User: The target is the integrative and conjugative element protein from Lactobacillales.

Target sequence: METRNEKFRRLSEARMTKVFSILNILRNQSDKSKYSFSEADIKELFGALEQKGEEIKEFFTSPITIKTVNLKQEFNYSSTDTSNDKEVYFKKLSTARVEKIFSLMNLLTNLSNKSNYSYNDWEIEELFTAYDEEVKKCKVFFEEKRTVFKYSEQAIKY

Starting minibinder: QTDEEDDAEFARAIAKLSAKEREQLIQFFKRLIARVKRRGDGLYQRKRAKQFEKELRMVEAAS

Advisor: All structures and binding outcomes here come from computed models of the complex rather than from measurements.

User: As a first step, does making the binder replacements A13->P and R39->W help or hurt?

Advisor: It hurts predicted binding. Originally, binder A13 rests against target T68, while binder R39 forms salt bridges with target E50 and E54. The variant cannot be placed reliably, so its contacts are unknown. Proline may disrupt the first helix, and tryptophan cannot pair with the acidic residues as arginine does, but either could be responsible. Neither is kept.

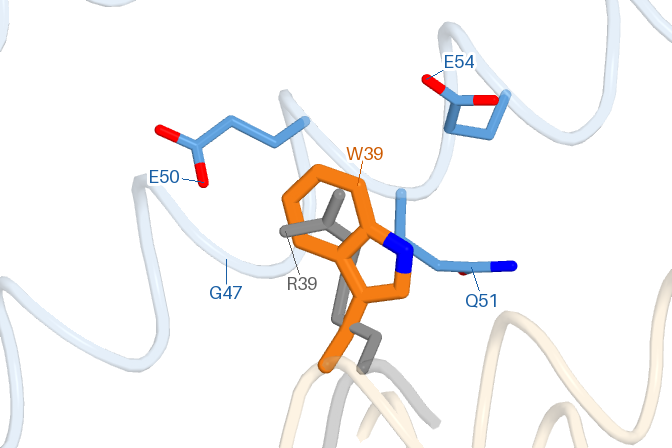
R39->W beside target G47, E50, Q51 and E54, with the old side chain gray, the new one orange and target residues blue. Throughout, dashed lines are the polar contacts of just the one model drawn; the discussion ignores those that don't recur across predictions.

User: What is the expected binding outcome of A13->Q?

Advisor: Probably unchanged binding. Glutamine leans on target T68 just as alanine does, which suggests that this position has room for a longer side chain but gains little from it. The start remains the best design so far.

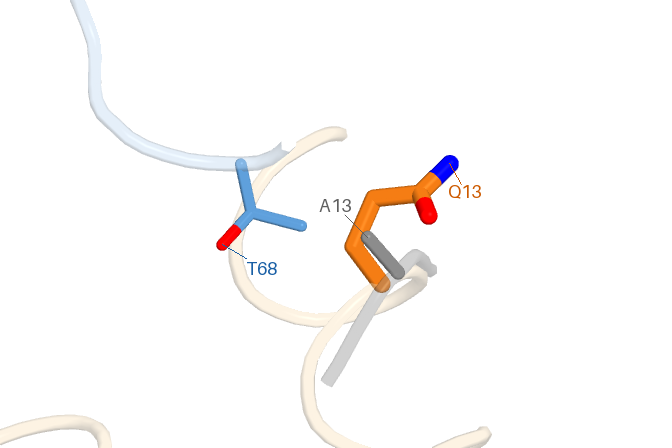
A13->Q next to target T68.

User: Tell me if R48->Q compromises binding.

Advisor: It doesn't; it greatly strengthens predicted binding. In the binder's third helix, R48 forms a salt bridge with target E55 but also sits near the positive target K52. Glutamine keeps the hydrogen bond to the target's N70 backbone and adds one to its K72 backbone, while binder Y44 gains a hydrogen bond to target K52. In this setting, trading charge repulsion for hydrogen bonds plausibly outweighs the lost salt bridge. Q48 is carried forward.

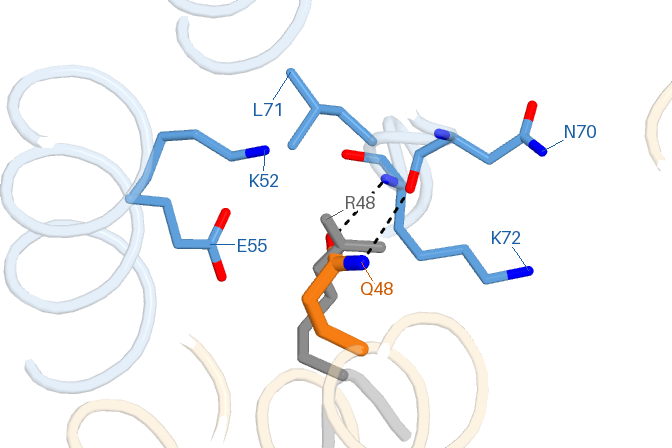
R48->Q among target K52, E55, N70, L71 and K72.

User: Would L17->R with F28->N tighten or loosen the grip on the target?

Advisor: Loosen it considerably, the models say. F28, in the binder's second helix, lies against target E58, F59, S62 and I64, whereas asparagine only grazes S62 and I64. In the binder's loop, R17 gains a hydrogen bond to the backbone of target T65. Losing the large nonpolar ring is the likelier cause, though this step does not separate the replacements. Both are dropped.

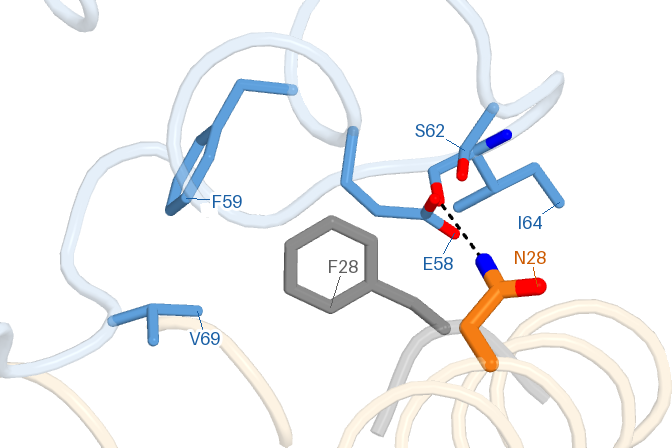
F28->N with target E58, F59, S62, I64 and V69.

User: Is the variant with L43->F and Q48->K a stronger binder?

Advisor: No, it is predicted to be weaker. Binder K48 makes a salt bridge with target E55, but brings positive charge back near target K52 and loses glutamine's hydrogen bonds to the target backbone. Binder F43 still touches target S78 but gives up leucine's contacts with target E44 and N76. Either loss could matter, and the binder keeps L43 and Q48.

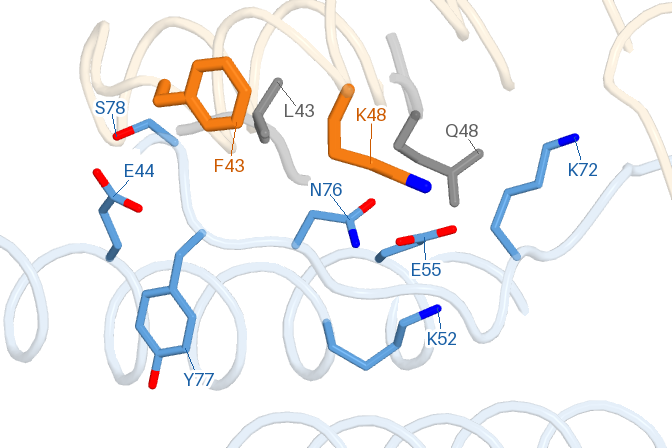
Q48->K and L43->F with target E44, K52, E55, K72, N76, Y77 and S78.

User: Does F28->L with Q51->M strengthen how the binder holds onto the target?

Advisor: No, modelled binding gets much weaker. Binder L28 still meets target E58, F59 and I64 but no longer S62. Binder M51 adds contact with target L71, yet nearby binder Q48 loses its hydrogen bonds to the target backbone. Leucine may fill the ring's space poorly, although methionine could share the blame. Neither is retained.

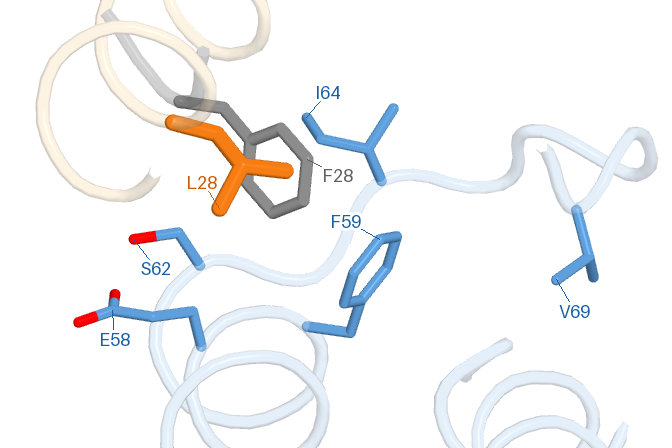
F28->L facing target E58, F59, S62, I64 and V69.

User: Does R39->L with F52->H help or hurt?

Advisor: It hurts badly in the prediction, and the binder sits differently on the target. Binder residue 39 leaves its salt bridges with target E50 and E54 and ends up against target L71 and K72. Binder F52 touches target E55, V69 and L71, but histidine keeps only V69. The salt bridges, the phenyl ring or both may help set the binder's orientation, and both original residues stay.

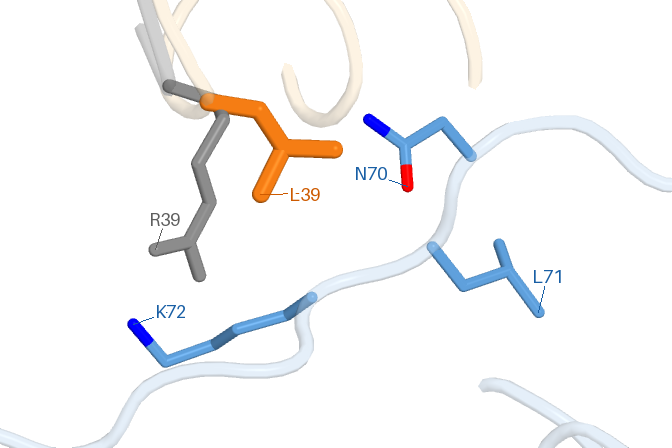
R39->L near target N70, L71 and K72, with the old binder overlaid on the new pose.

User: What is the expected binding outcome of I14->T with Y44->H?

Advisor: Probably much diminished binding. Binder residue 14 only brushes target I66 either way. Y44, in the binder's third helix, nestles among target A48, Q51, K72 and F102 and hydrogen-bonds to target K52 and E55. The smaller histidine touches target A48, F75 and F102 without those bonds. That points toward position 44, though threonine could also affect the binder's fold. The pair is set aside.

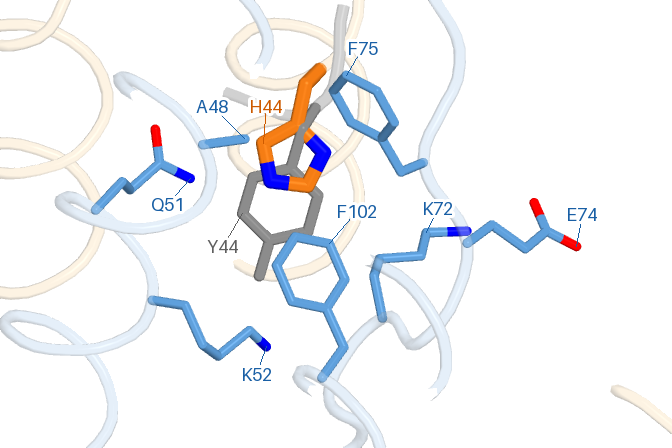
Y44->H amid target A48, Q51, K52, K72, E74, F75 and F102.

User: Tell me if F28->L with L32->E compromises binding.

Advisor: Yes, predicted binding is severely compromised. No dependable arrangement of the complex emerges, so only the old contacts offer clues. Binder L32 lies against target E55 and E58, where a glutamate would probably be repelled, and the neighboring binder F28 loses its ring at the same time. Neither replacement goes forward.

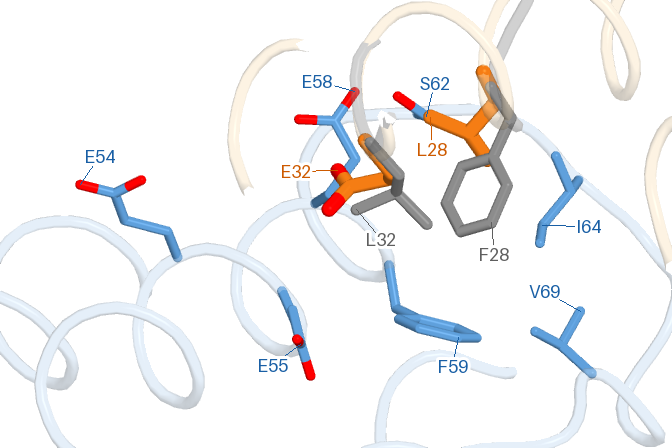
F28->L and L32->E, overlaid on the earlier design's pose, with target E54, E55, E58, F59, S62, I64 and V69.

User: Would R35->S tighten or loosen the grip on the target?

Advisor: Neither, likely, going by the models. In the binder's second helix, arginine's salt bridge with target E58 gives way to a serine hydrogen bond with target E54. That salt bridge therefore appears dispensable. The best design so far still carries only R48->Q.

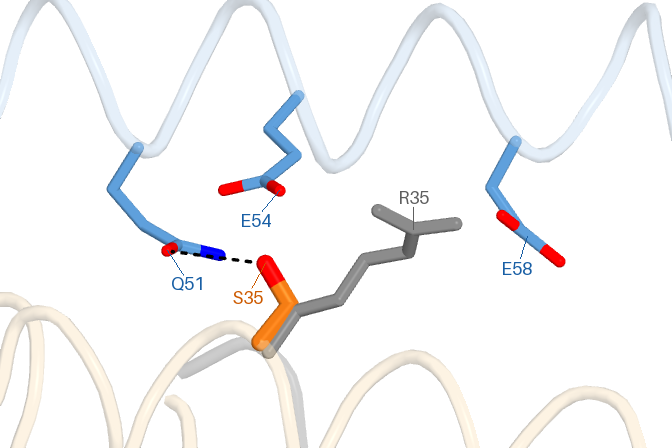
R35->S beside target Q51, E54 and E58.

User: Is the variant with I14->V and F29->L a stronger binder?

Advisor: Yes, it is predicted to be stronger. Binder L29 touches target V69 as phenylalanine does, and binder V14 has no consistent target contact, so the local contacts do not explain the gain. Elsewhere, target I66 now meets binder F28 instead of F10 and A13, and binder D3 gains a salt bridge with target K72. The smaller side chains may let the helices settle differently. Both join Q48 in the best design so far.

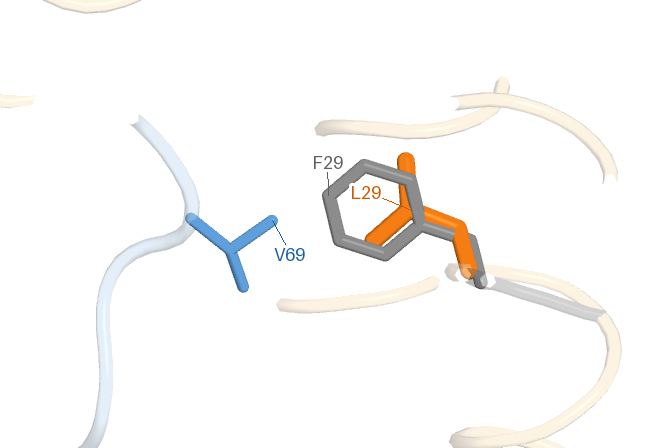
F29->L next to target V69.

User: Does R39->H with Q48->K strengthen how the binder holds onto the target?

Advisor: No, computed binding gets weaker. Binder H39 makes hydrogen bonds to target E50 and E54 in place of arginine's salt bridges. Binder K48 pairs with target E55 but loses the hydrogen bond to the backbone of target K72. Either trade may be unfavorable, and neither is adopted.

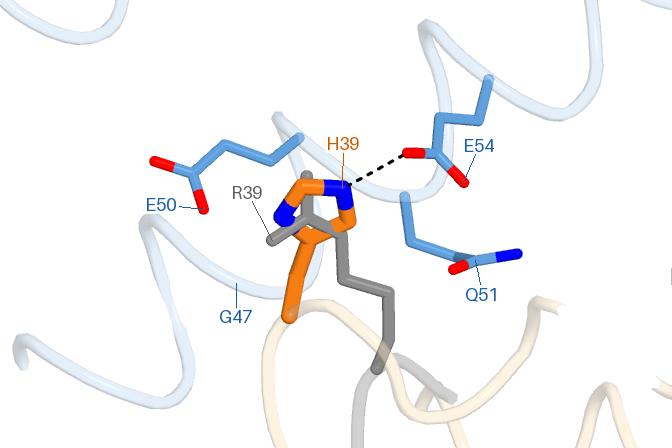
R39->H with target G47, E50, Q51 and E54.

User: Does F28->I with R39->H help or hurt?

Advisor: It hurts predicted binding a great deal. Binder F28 spans target E58, F59, S62, I66 and V69, while isoleucine reaches only target S62 and I64. Binder H39 again lacks the salt bridges. The drop is larger than in the previous step, which shares H39, suggesting that the ring's loss adds to the cost. Both are discarded.

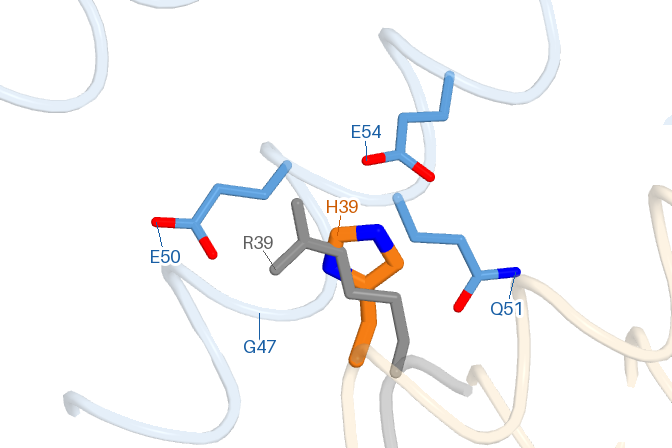
R39->H alongside target G47, E50, Q51 and E54.

User: What is the expected binding outcome of F28->L with Q51->K?

Advisor: Probably sharply diminished binding. Binder L28 picks up target I64 but loses target S62, I66 and V69. Binder K51 loses glutamine's contact with target N70 and stays beside target K72, an unpromising neighbor for another positive charge. The result again fits a need for the ring, without isolating it. The best design so far is unchanged.

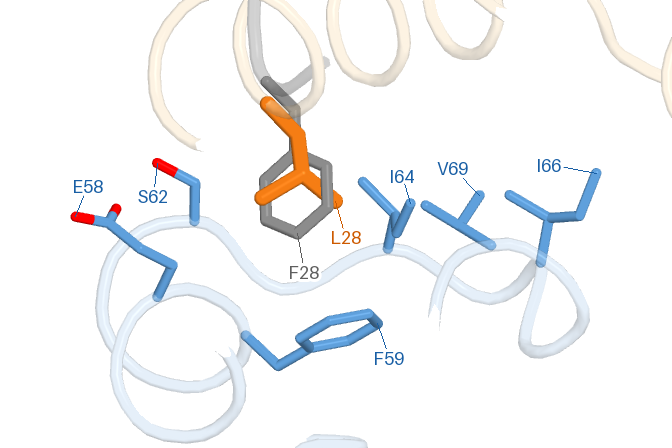
F28->L among target E58, F59, S62, I64, I66 and V69.

User: Tell me if Y44->W with E55->Y compromises binding.

Advisor: Yes, modelled binding is heavily compromised. Binder W44 stays against target A48, Q51 and F102 but lacks tyrosine's hydrogen bonds to target K52 and E55. At the binder's own position 55, tyrosine touches target V69 and keeps the hydrogen bond to the backbone of target N70, but loses the one to its side chain. The bulkier residues may fit these partly polar sites poorly. Neither is kept.

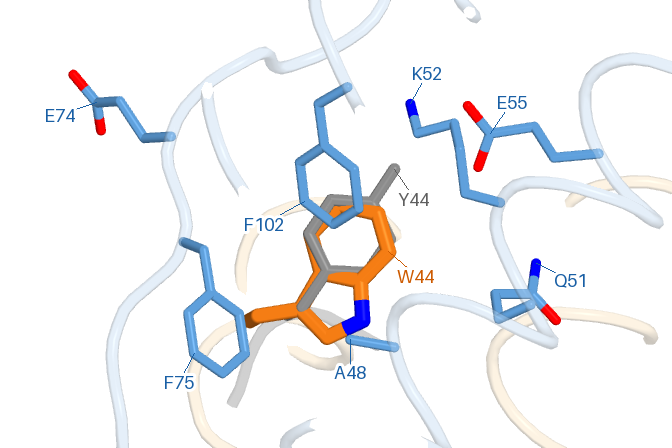
Y44->W with target A48, Q51, K52, E55, E74, F75 and F102.

User: Would R35->I with Q48->R tighten or loosen the grip on the target?

Advisor: Tighten it, according to the prediction. Binder I35 trades the salt bridge with target E58 for contact along target E54, E55 and E58, whose side-chain carbons can accommodate a nonpolar neighbor. Binder R48 touches target K72 without glutamine's backbone hydrogen bond, but this time shows no close approach to target K52. Binder Y44 loses its hydrogen bonds, while binder D6 and R38 gain salt bridges with target K72 and E54, respectively. Arginine's cost at 48 thus seems to depend on its surroundings. Neither replacement can take sole credit, and both are carried forward.

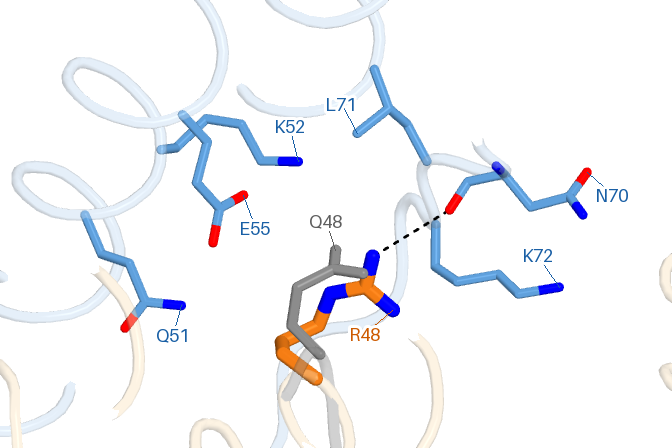
Q48->R among target Q51, K52, E55, N70, L71 and K72.

User: Is the variant with R39->K and Y44->N a stronger binder?

Advisor: No, it is expected to be far weaker. Binder K39 keeps the salt bridge with target E54 but not E50. Binder N44 still touches target F75 and hydrogen-bonds to the backbone of target N76, but loses target A48 and F102. Since tyrosine has no hydrogen bonds to the target to lose here, its value may lie in the fit of its ring. R39 and Y44 stay in the binder.

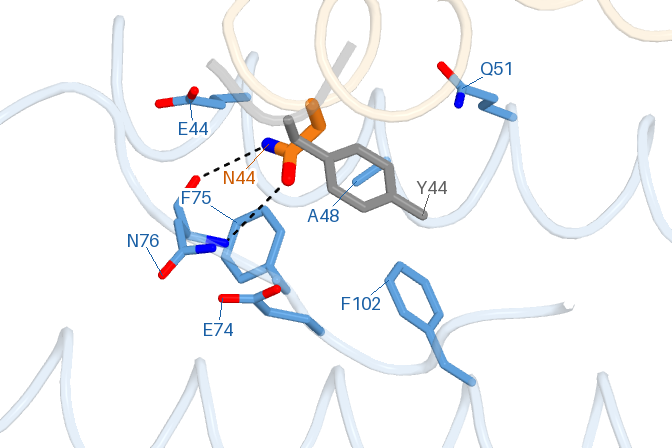
Y44->N with target E44, A48, Q51, E74, F75, N76 and F102.

User: Does I35->R with G42->N strengthen how the binder holds onto the target?

Advisor: No, predicted binding gets much weaker. Binder R35 recovers its salt bridge with target E58 but loses isoleucine's broader contact along the target helix. In the binder's loop, G42 only skims target S78, while asparagine meets target E44. The result supports a role for isoleucine, though removing a flexible glycine could also strain the turn. Both replacements are dropped.

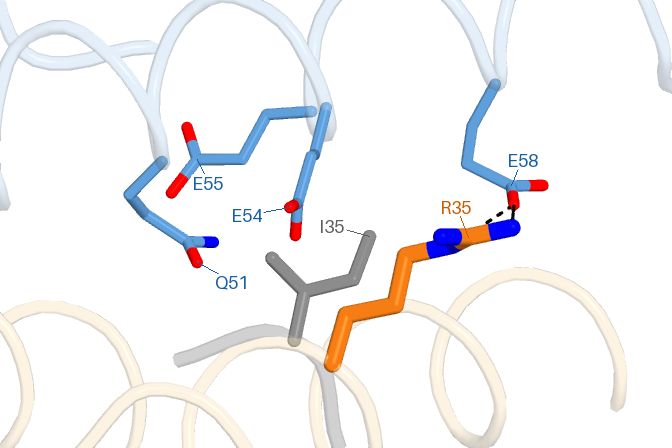
I35->R beside target Q51, E54, E55 and E58.

User: Does F28->L with R48->E help or hurt?

Advisor: It hurts, in the models. Binder L28 holds onto target E58 and F59 but loses the target's loop residues S62, I66 and V69. Binder E48 gains a hydrogen bond to target Q51 but puts negative charge near target E55. Reduced contact and repulsion may both contribute, and neither replacement is kept.

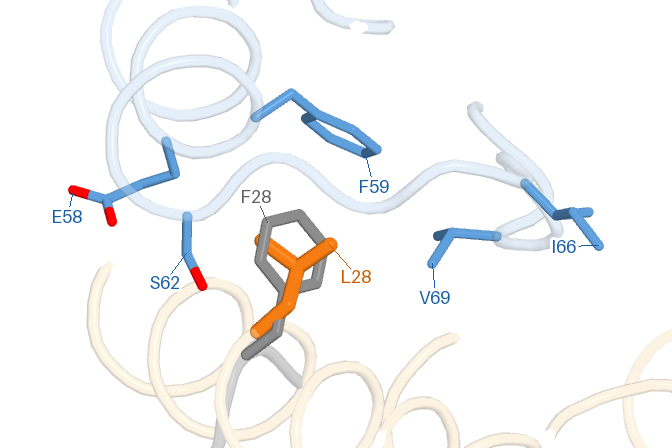
F28->L facing target E58, F59, S62, I66 and V69.

User: Which design is best overall?

Advisor: The one carrying I14->V, F29->L and R35->I, with position 48 back at its original arginine. It is predicted to bind far better than the start, and its interface is modelled with confidence.

Its sequence is: QTDEEDDAEFARAVAKLSAKEREQLIQFLKRLIAIVKRRGDGLYQRKRAKQFEKELRMVEAAS

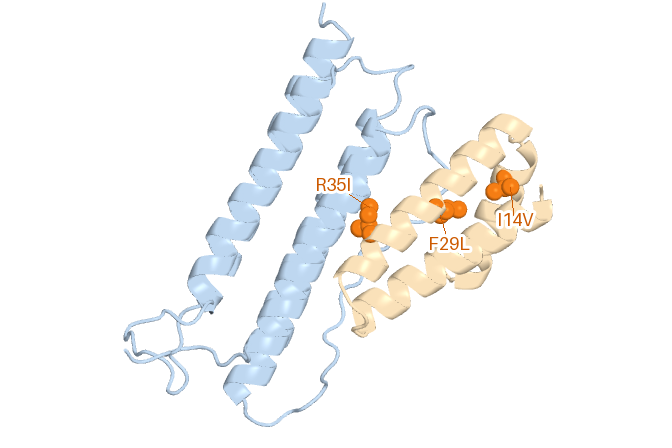
The whole final complex, with the target pale blue, the binder pale orange and side chains that differ from the start as orange spheres.

User: What does this target want from a binder?

Advisor: The predictions favor an interface carried mainly by the binder's second and third helices. Binder F28 bridges the target's helical E58 and F59 and its loop at S62, I66 and V69. Binder Y44 fits against target A48, F75 and F102, and binder R39 pairs with target E50 and E54. Around these, the models favor nonpolar binder residues: L32 and I35 along the target's glutamates, and L29 and F52 at target V69. Most of this evidence comes from paired replacements, so individual roles are inferred.

Binder position 48 lies near the oppositely charged target K52 and E55. Neutral glutamine is favored there alongside binder R35, while arginine does well alongside I35. Binder position 13 tolerates alanine or glutamine.

The predictions argue against swapping binder F28 for a smaller aliphatic or polar residue, exchanging Y44 even for another aromatic, or giving up either salt bridge of R39. Variants with lysine or glutamate at 48, glutamate at 32 or proline at 13 are also expected to bind less well.